# Designing a minibinder against a CinA C-terminal domain-containing protein

The target is a CinA C-terminal domain-containing protein from Actinomycetes.

Target sequence: MAEQVIALAKKAGLSIAIAESITGGALASALIGVDGASEVVLGGIVAYQDRIKEQLLGVSPALIANQSAVDAEVAAQMAEGVRERFSKAAGKDLGSVIGIATTGVAGPSSVSGRMPGEVFIAISSSQGVTVYSENFEGSRNQIRMLCLDRAIEILREHLA

Starting binder sequence: EEEEEEEEEELGGLELDFFYDKKTKKIEVEIEQIDEELPLSPKDIEEIAERAVEAFSREKKLSEKQKEAIRIAFRLFARFGPKMPPGHRIRIVL

This is the structural model for those sequences.
């Protein structure tokens, strides 16, 4: 599926910027592992701590304070933040860049009233912003892998 | 029987589409900017969100999750909508 994402983005002249919390770099790694990825993937940020989401991606500190980082609006701000910043850094037209973001609780402990498996994935592009709320079941790393797979599926569906 | 439901409402230069998949219990709310210029303040957008919730509640019984989906969609629109090209869409899938 990652190969389809790279092929479709390349054909469309689109680039991808990646903001990861719960997936911890696995999403960027999966996409970069595809031959030809350097023509598509601009890079990514593992914004694991709240301050990194705020400082490097421009996520509202008030939003995180009020709703936690495991939140639909946080995911959307992460996706648009990485899209804007990587577009600027790479000298790409903003309209040609897709931002994808993952945040959620892998467990085994809950976080701020969110249970393991609660995940938000956001995609931002010239077409707008979409946020997906998912509720996965499994161990810590199974949840992270399900989130990774879903994010790749979302990218493929967006580009198809 | 249809497993999916869809509703549409226009509110002050915005089009709101509501979609509910009975099988998956997923809610999709989509807001599209119809007008190129949107002179609505954040306060106006919040008021429009509550009016949208009220309007759909009169025609269909909405769950609290469905009402929250509409509110989140409008908050996302308030943040991102004014800076995107005409015809862009804000979606939430819960």
């Amino acid at each position: 599926m990652a190969e389809q994402v790279i092929a479709l983005a390349k054909k469309a002249g689109l680039s991808i910027a990646i903001a990861e919390s719960i997936t911890g770099g696995a999403l960027a790694s999966a996409l970069i592992g595809v031959d030809g990825a350097s023509e598509v993937v601009l890079g990514g940020i593992v914004a694991y701590q709240d301050r990194i989401k705020e400082q490097l991606l421009g996520v509202s500190p008030a939003l995180i304070a009020n709703q936690s980082a495991v939140d639909a609006e946080v995911a959307a701000q992460m996706a648009e933040g990485v899209r804007e910043r990587f577009s600027k850094a790479a000298g790409k037209d903003l309209g040609s860049v897709i931002g994808i973001a993952t945040t959620g609780v892998a467990g085994p402990s809950s976080v701020s009233g969110r249970m393991p498996g609660e995940v938000f994935i956001a995609i931002s592009s010239s077409q707008g912003v979409t946020v997906y709320s998912e509720n996965f079941e499994g161990s810590r790393n199974q949840i992270r892998m399900l989130c990774l797979d879903r994010a790749i599926e979302i990218l493929r569906e967006h580009l198809a | 029987e249809e497993e999916e439901e869809e509703e549409e409402e226009e509110l002050g230069g915005l089009e709101l589409d509501f979609f509910y998949d009975k099988k998956t219990k997923k809610i999709e709310v989509e807001i599209e900017q119809i007008d190129e210029e949107l002179p609505l303040s954040p306060k106006d957008i919040e008021e429009i969100a509550e009016r949208a919730v009220e309007a759909f509640s009169r025609e269909k019984k909405l769950s609290e999750k469905q009402k929250e989906a509409i509110r989140i969609a409008f908050r996302l629109f308030a943040r991102f909508g004014p800076k995107m090209p005409p015809g862009h869409r804000i979606r939430i899938v819960l």

Every structure and binding effect described here is computed rather than measured.

## What does F80W do?

Predicted affinity falls with F80W. In the binder's second helix, F80 rests against target residues A76, Q77, E80 and V129, spanning a helix and a strand. Tryptophan keeps the three helix contacts but loses V129, which suggests that the larger ring fits less well between the two.

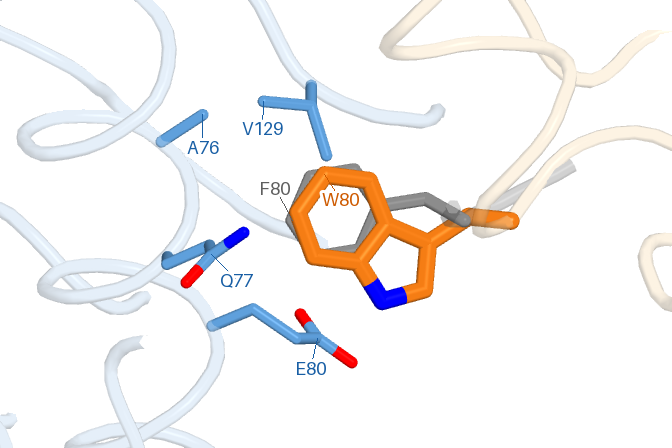
F80W is shown with the old side chain in gray, the new one in orange and target residues A76, Q77, E80 and V129 in blue. These views use one predicted model apiece and draw its polar contacts as dashes; only those that persist from model to model count as bonds in the text.

## How does V93R fare?

V93R lowers predicted affinity. On the binder's third strand, V93 makes backbone hydrogen bonds with the target's V131 and S133 and leans on its Y132. Arginine preserves all of this, and binder L76 even gains a contact with target A76, so the contacts don't explain the loss. Valine's preference for strands may contribute.

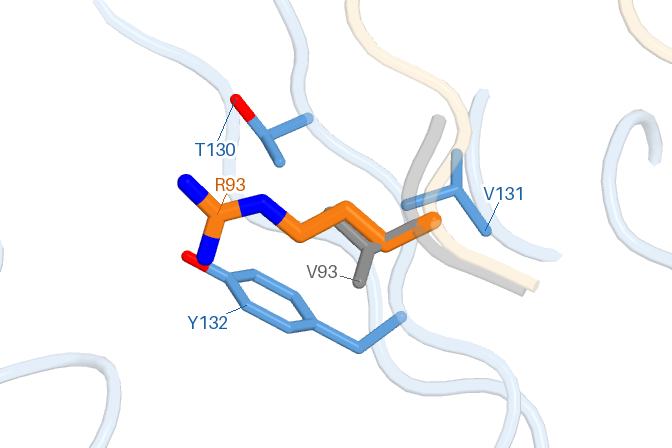
V93R is shown with target residues T130, V131 and Y132.

## What happens with I92E?

Predicted affinity falls steeply for the I92E mutant. Binder I92, also on the third strand, only grazes the target's A72 and V131. With glutamate there, the binder cannot be placed reliably on the target. One possibility is that isoleucine helps hold the strand in a nonpolar setting where a charge is costly.

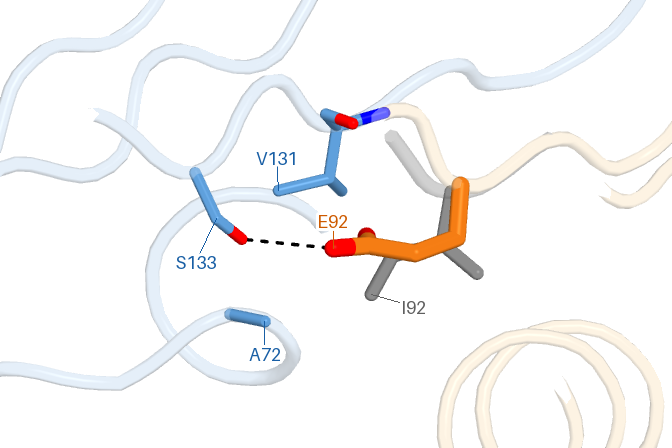
I92E appears beside target residues A72, V131 and S133.

## What does E68R/L94A change?

With E68R/L94A, predicted affinity rises, and this mutant becomes the best design so far. Binder position 68, in the second helix, has no lasting target contact before or after. Position 94, at the end of the third strand, just brushes target S133 as either leucine or alanine. These contacts leave the gain unexplained, and neither substitution can be credited alone. Both carry forward.

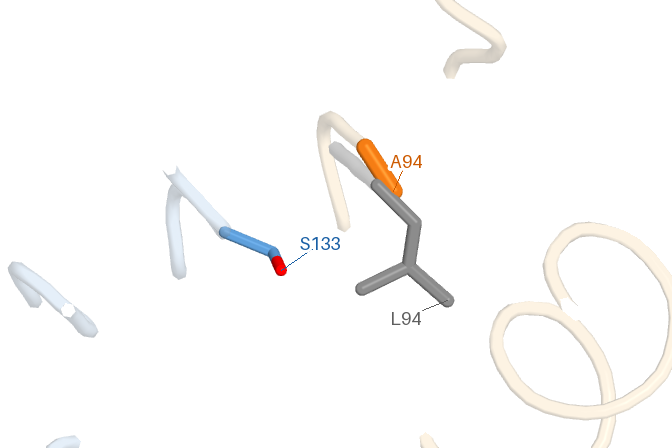
L94A is shown next to target residue S133.

## How does I72M/R91F compare?

I72M/R91F brings a large fall in predicted affinity. Beforehand, I72 in the binder's second helix touches target A72, while R91 on its third strand pairs with the backbone of target V129 and V131 and lies against T130. The double mutant has no dependable modelled position on the target, and it cannot tell us which substitution is responsible.

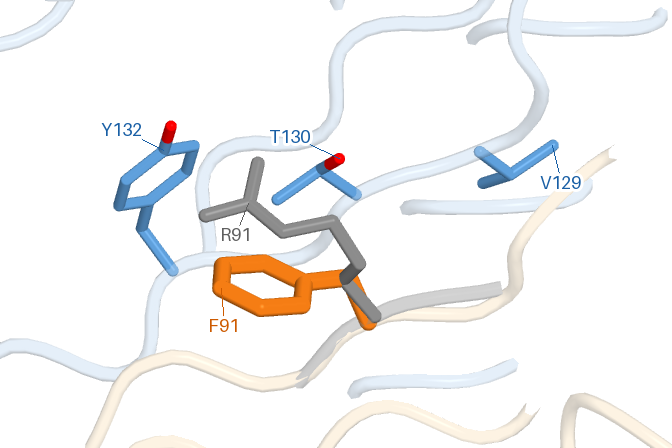
R91F is drawn with target residues V129, T130 and Y132.

## What is the effect of K26P?

Predicted affinity drops with K26P. From the binder's second strand, K26 forms a salt bridge with target E134, whereas proline makes no persistent target contact. Losing the charge pair is a plausible cause. Proline also lacks a backbone NH and may disturb the strand itself.

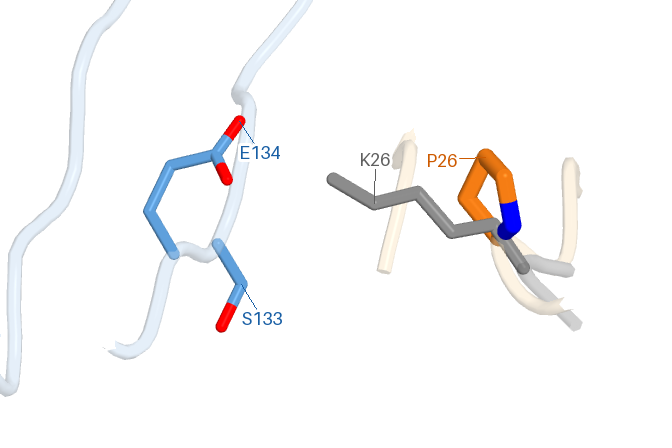
K26P is shown with target residues S133 and E134.

## What does R91Y do?

R91Y sends predicted affinity sharply down. Binder R91 pairs with the target strand at V129 and V131 and touches T130, but the tyrosine mutant yields no trustworthy bound arrangement. Although the pairing uses backbone atoms, it appears to depend on the side chain at this position.

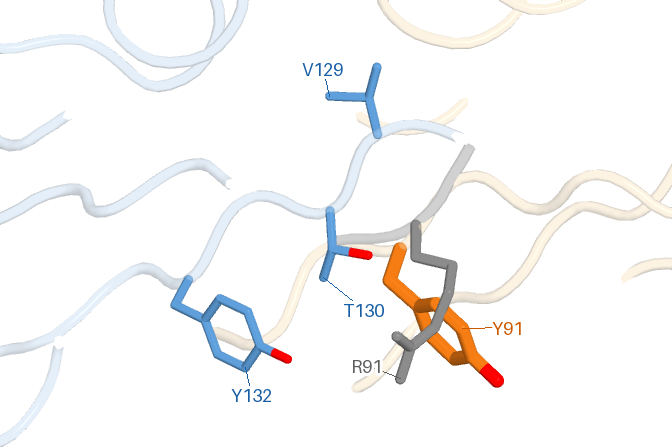
R91Y appears with target residues V129, T130 and Y132.

## What about R91D?

Predicted affinity falls a long way with R91D. The strand pairing and target T130 contact of binder R91 give way to a complex that cannot be modelled with confidence. Aspartate is short, oppositely charged and poorly suited to strands. Since neutral tyrosine also fares badly, charge reversal is unlikely to be the whole explanation.

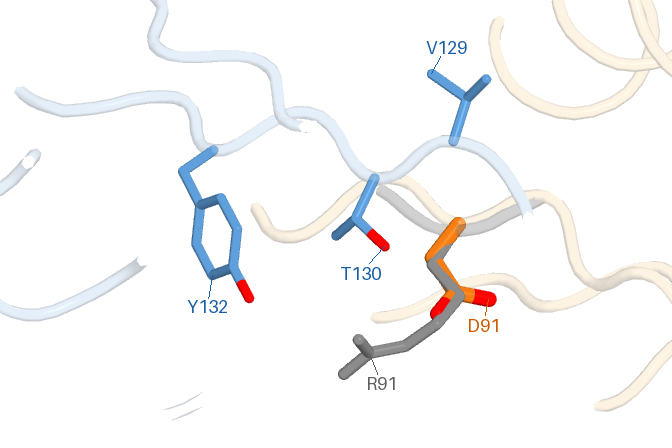
R91D is shown with target residues V129, T130 and Y132.

## How does R79K/I90Q fare?

R79K/I90Q leaves predicted affinity about the same. In the binder's second helix, lysine rests on target Q77 as arginine does. On the third strand, Q90 trades isoleucine's packing against target V129 for a hydrogen bond to that residue's backbone. Meanwhile, target V131 gains contact with binder L76 and loses it with binder I92. These exchanges may balance out, and the pair is not kept.

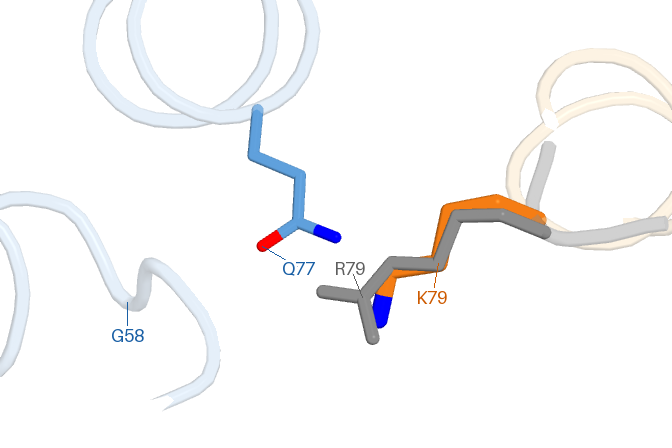
R79K is drawn beside target residues G58 and Q77.

## What happens with V93A?

For V93A, predicted affinity falls. Alanine retains the backbone hydrogen bonds to target V131 and S133 and the contact with Y132, so no missing interaction accounts for the result. With both a smaller and a larger replacement doing worse, a reasonable inference is that valine's branched shape steadies this part of the binder strand.

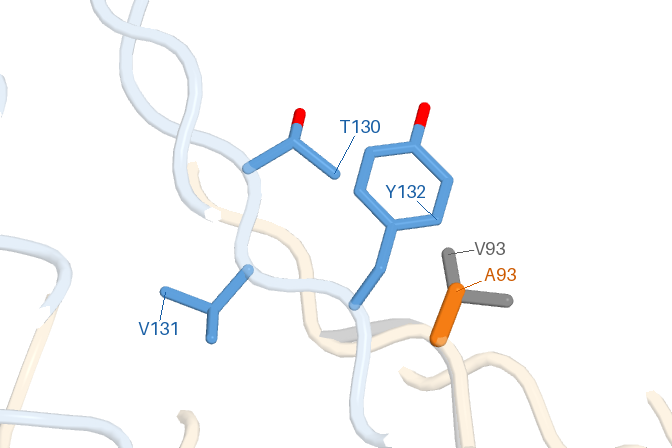
V93A is shown with target residues T130, V131 and Y132.

## What does F77Y change?

Predicted affinity holds roughly steady with F77Y. Neither ring at this position in the binder's second helix keeps in contact with the target, which may be why the added hydroxyl matters little. Binder L76 picks up a contact with target V131 without evident benefit, and F77 stays.

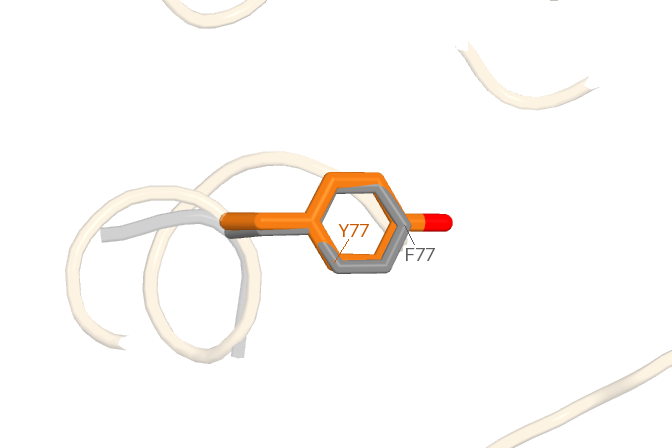
F77Y is shown with no target residue near enough to draw.

## How does H88W compare?

H88W makes little difference to predicted affinity. On the binder's third strand, H88 only skims target S126, Q127 and G128, while tryptophan settles against Q127, G128 and V129. Binder K65 also gains a hydrogen bond to target N135. However, binder F80 loses target A76 and V129, and binder M84 loses target G128. The bulky ring may win its contacts at its neighbors' expense, and it is not kept.

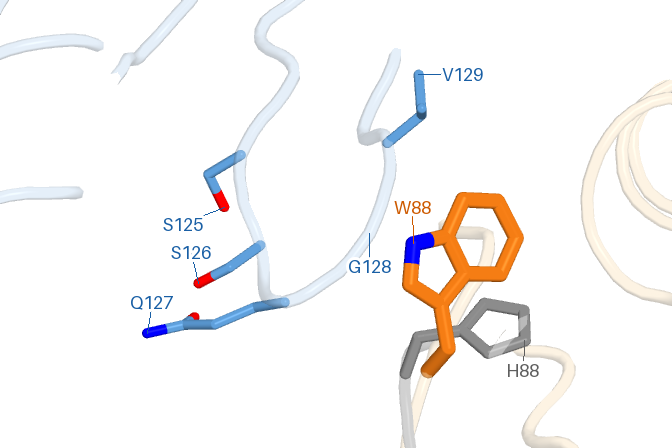
H88W appears alongside target residues S125 through V129.

## What is the effect of R91L?

Predicted affinity falls heavily with R91L. Arginine's backbone hydrogen bonds to target V129 and V131 and its contact with T130 disappear, leaving leucine in faint contact with V131. The salt bridge from binder K26 to target E134 goes too. Aromatic, acidic and aliphatic replacements have now all done badly, suggesting that arginine's long, flexible, positively charged side chain helps keep the strands paired.

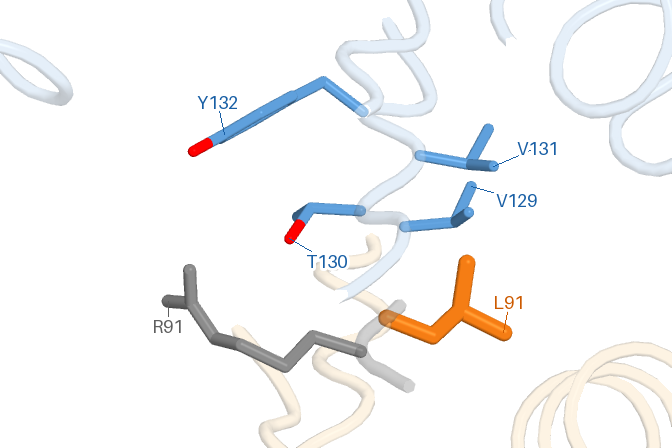
R91L is shown with target residues V129, T130, V131 and Y132.

## What does F80N do?

F80N reduces predicted affinity. Asparagine makes a hydrogen bond to target E80 but gives up the ring's packing across A76, Q77, E80 and V129. Binder R79 gains a salt bridge with target E73, while binder M84 and I92 lose contact with target G128 and V131, respectively. The new polar interactions apparently cannot replace the lost packing. Together with F80W, this points to a site that suits phenylalanine's size and nonpolar surface.

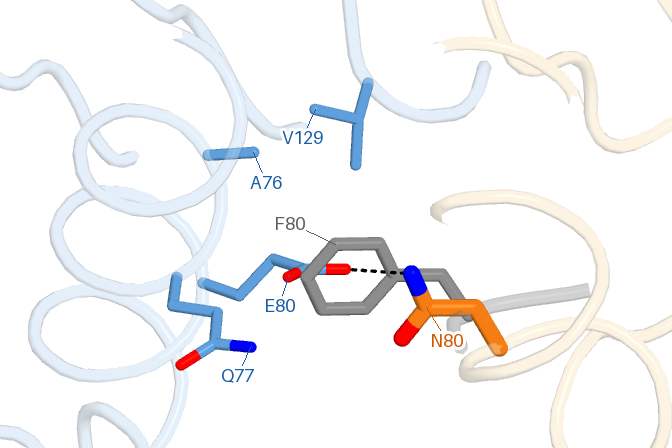
F80N is drawn with target residues A76, Q77, E80 and V129.

## How does I72A fare?

Predicted affinity rises with I72A, which joins E68R/L94A in the best design so far. The binder's isoleucine touches target A72, whereas the new alanine touches target E73, and binder K65 gains a hydrogen bond to target N135. A smaller side chain may let the second helix sit more comfortably against the target. The K65 bond also appears with H88W without a net gain, so it may not be enough by itself.

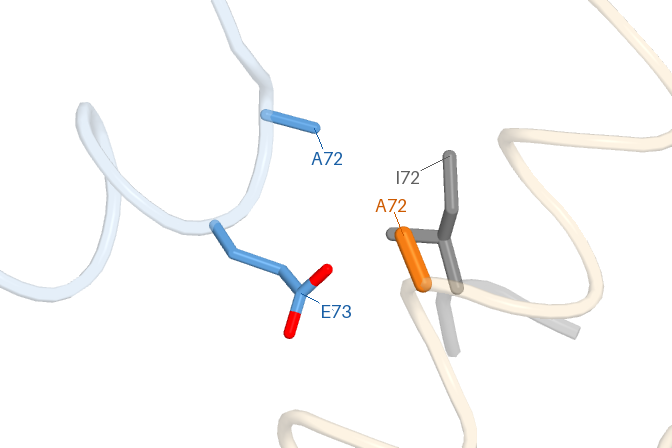
Binder substitution I72A is shown with target residues A72 and E73.

## What happens with E8R?

The E8R mutant has essentially unchanged predicted affinity and is not carried forward. Position 8 lies in a binder loop, where neither glutamate nor arginine engages the target consistently. The reversed charge is probably too remote to matter.

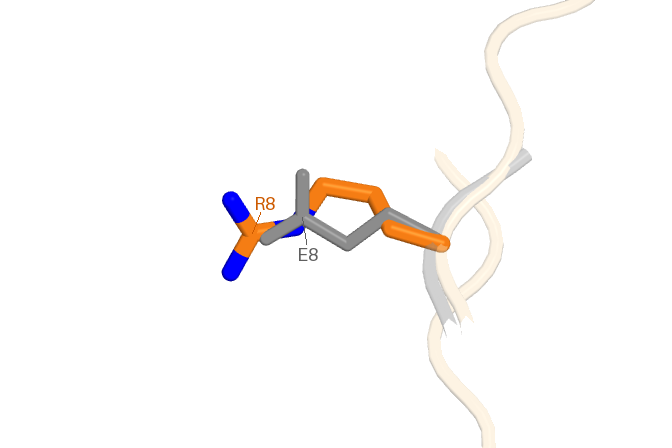
E8R is shown with no target residue close enough to include.

## What does H88Y change?

H88Y raises predicted affinity and is added to the best design so far. Before the substitution, binder H88 lies against target G128; tyrosine keeps that contact and extends it to Q127. Its ring may cover the end of this target loop better than histidine does, without the loss of neighboring contacts seen with tryptophan.

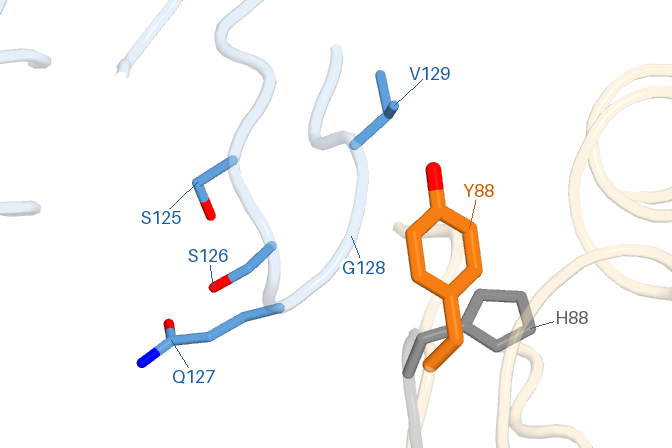
H88Y appears alongside target residues S125 through V129.

## What is the effect of K25G?

Predicted affinity stays about level with K25G, and the substitution is not kept. Unlike neighboring K26, this position on the binder's second strand has no stable target contact, whether lysine or glycine. Binder I92 gains a contact with target V131, to no apparent advantage.

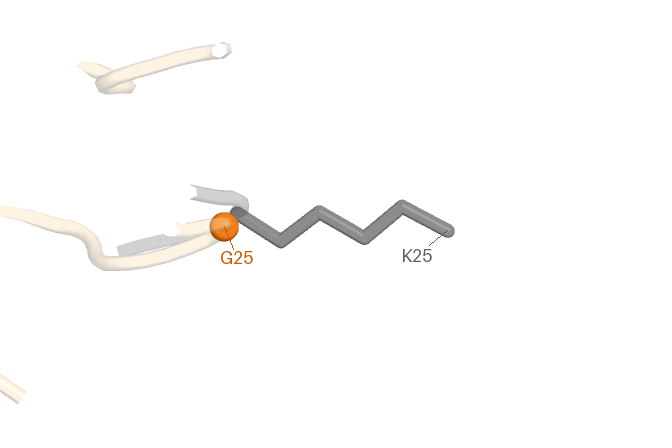
K25G is shown with no target residue near enough to draw.

## The final design: E68R/I72A/H88Y/L94A

The best design overall carries E68R/I72A/H88Y/L94A. Its predicted affinity is far higher than that of the starting binder, and its interface is modelled with confidence.

Final binder sequence: EEEEEEEEEELGGLELDFFYDKKTKKIEVEIEQIDEELPLSPKDIEEIAERAVEAFSREKKLSEKQKRAIRAAFRLFARFGPKMPPGYRIRIVA

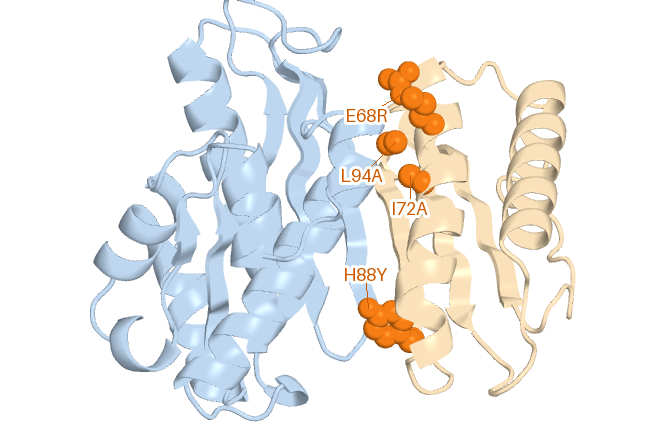
The whole final complex shows the target in pale blue, the binder in pale orange and the side chains that differ from the start as orange spheres.

## What this target wants from a binder

The predictions favor a binder strand that pairs with the target's backbone, here through binder R89, R91 and V93 along target Q127, V129, V131 and S133. Arginine is strongly preferred at binder position 91, where in the final model it touches target T130 and hydrogen bonds to Y132. Branched, nonpolar I92 and V93 outperform the replacements tried, and tyrosine does best at position 88, against target Q127 and G128.

Beside the strand, the models favor a binder helix with a small alanine at 72 and a phenylalanine at 80 that reaches both the target helix and V129. Binder L76 and R79 add packing on that helix. Salt bridges join binder R75 to target E73 and binder K26 to target E134, while binder K65 hydrogen bonds to target S133, N135 and the E134 backbone. K65, R75 and L76 are never substituted, so their importance is inferred from contacts alone. Binder R68 and A94 are favored only as a pair, and R68 ends up near the like-charged target R114, so its own value is uncertain.

The predictions argue against aromatic, acidic or leucine side chains at binder position 91, glutamate at 92, alanine or arginine at 93, proline at 26, and tryptophan or asparagine at 80. They favor keeping the strand pairing intact and tuning side-chain size around it.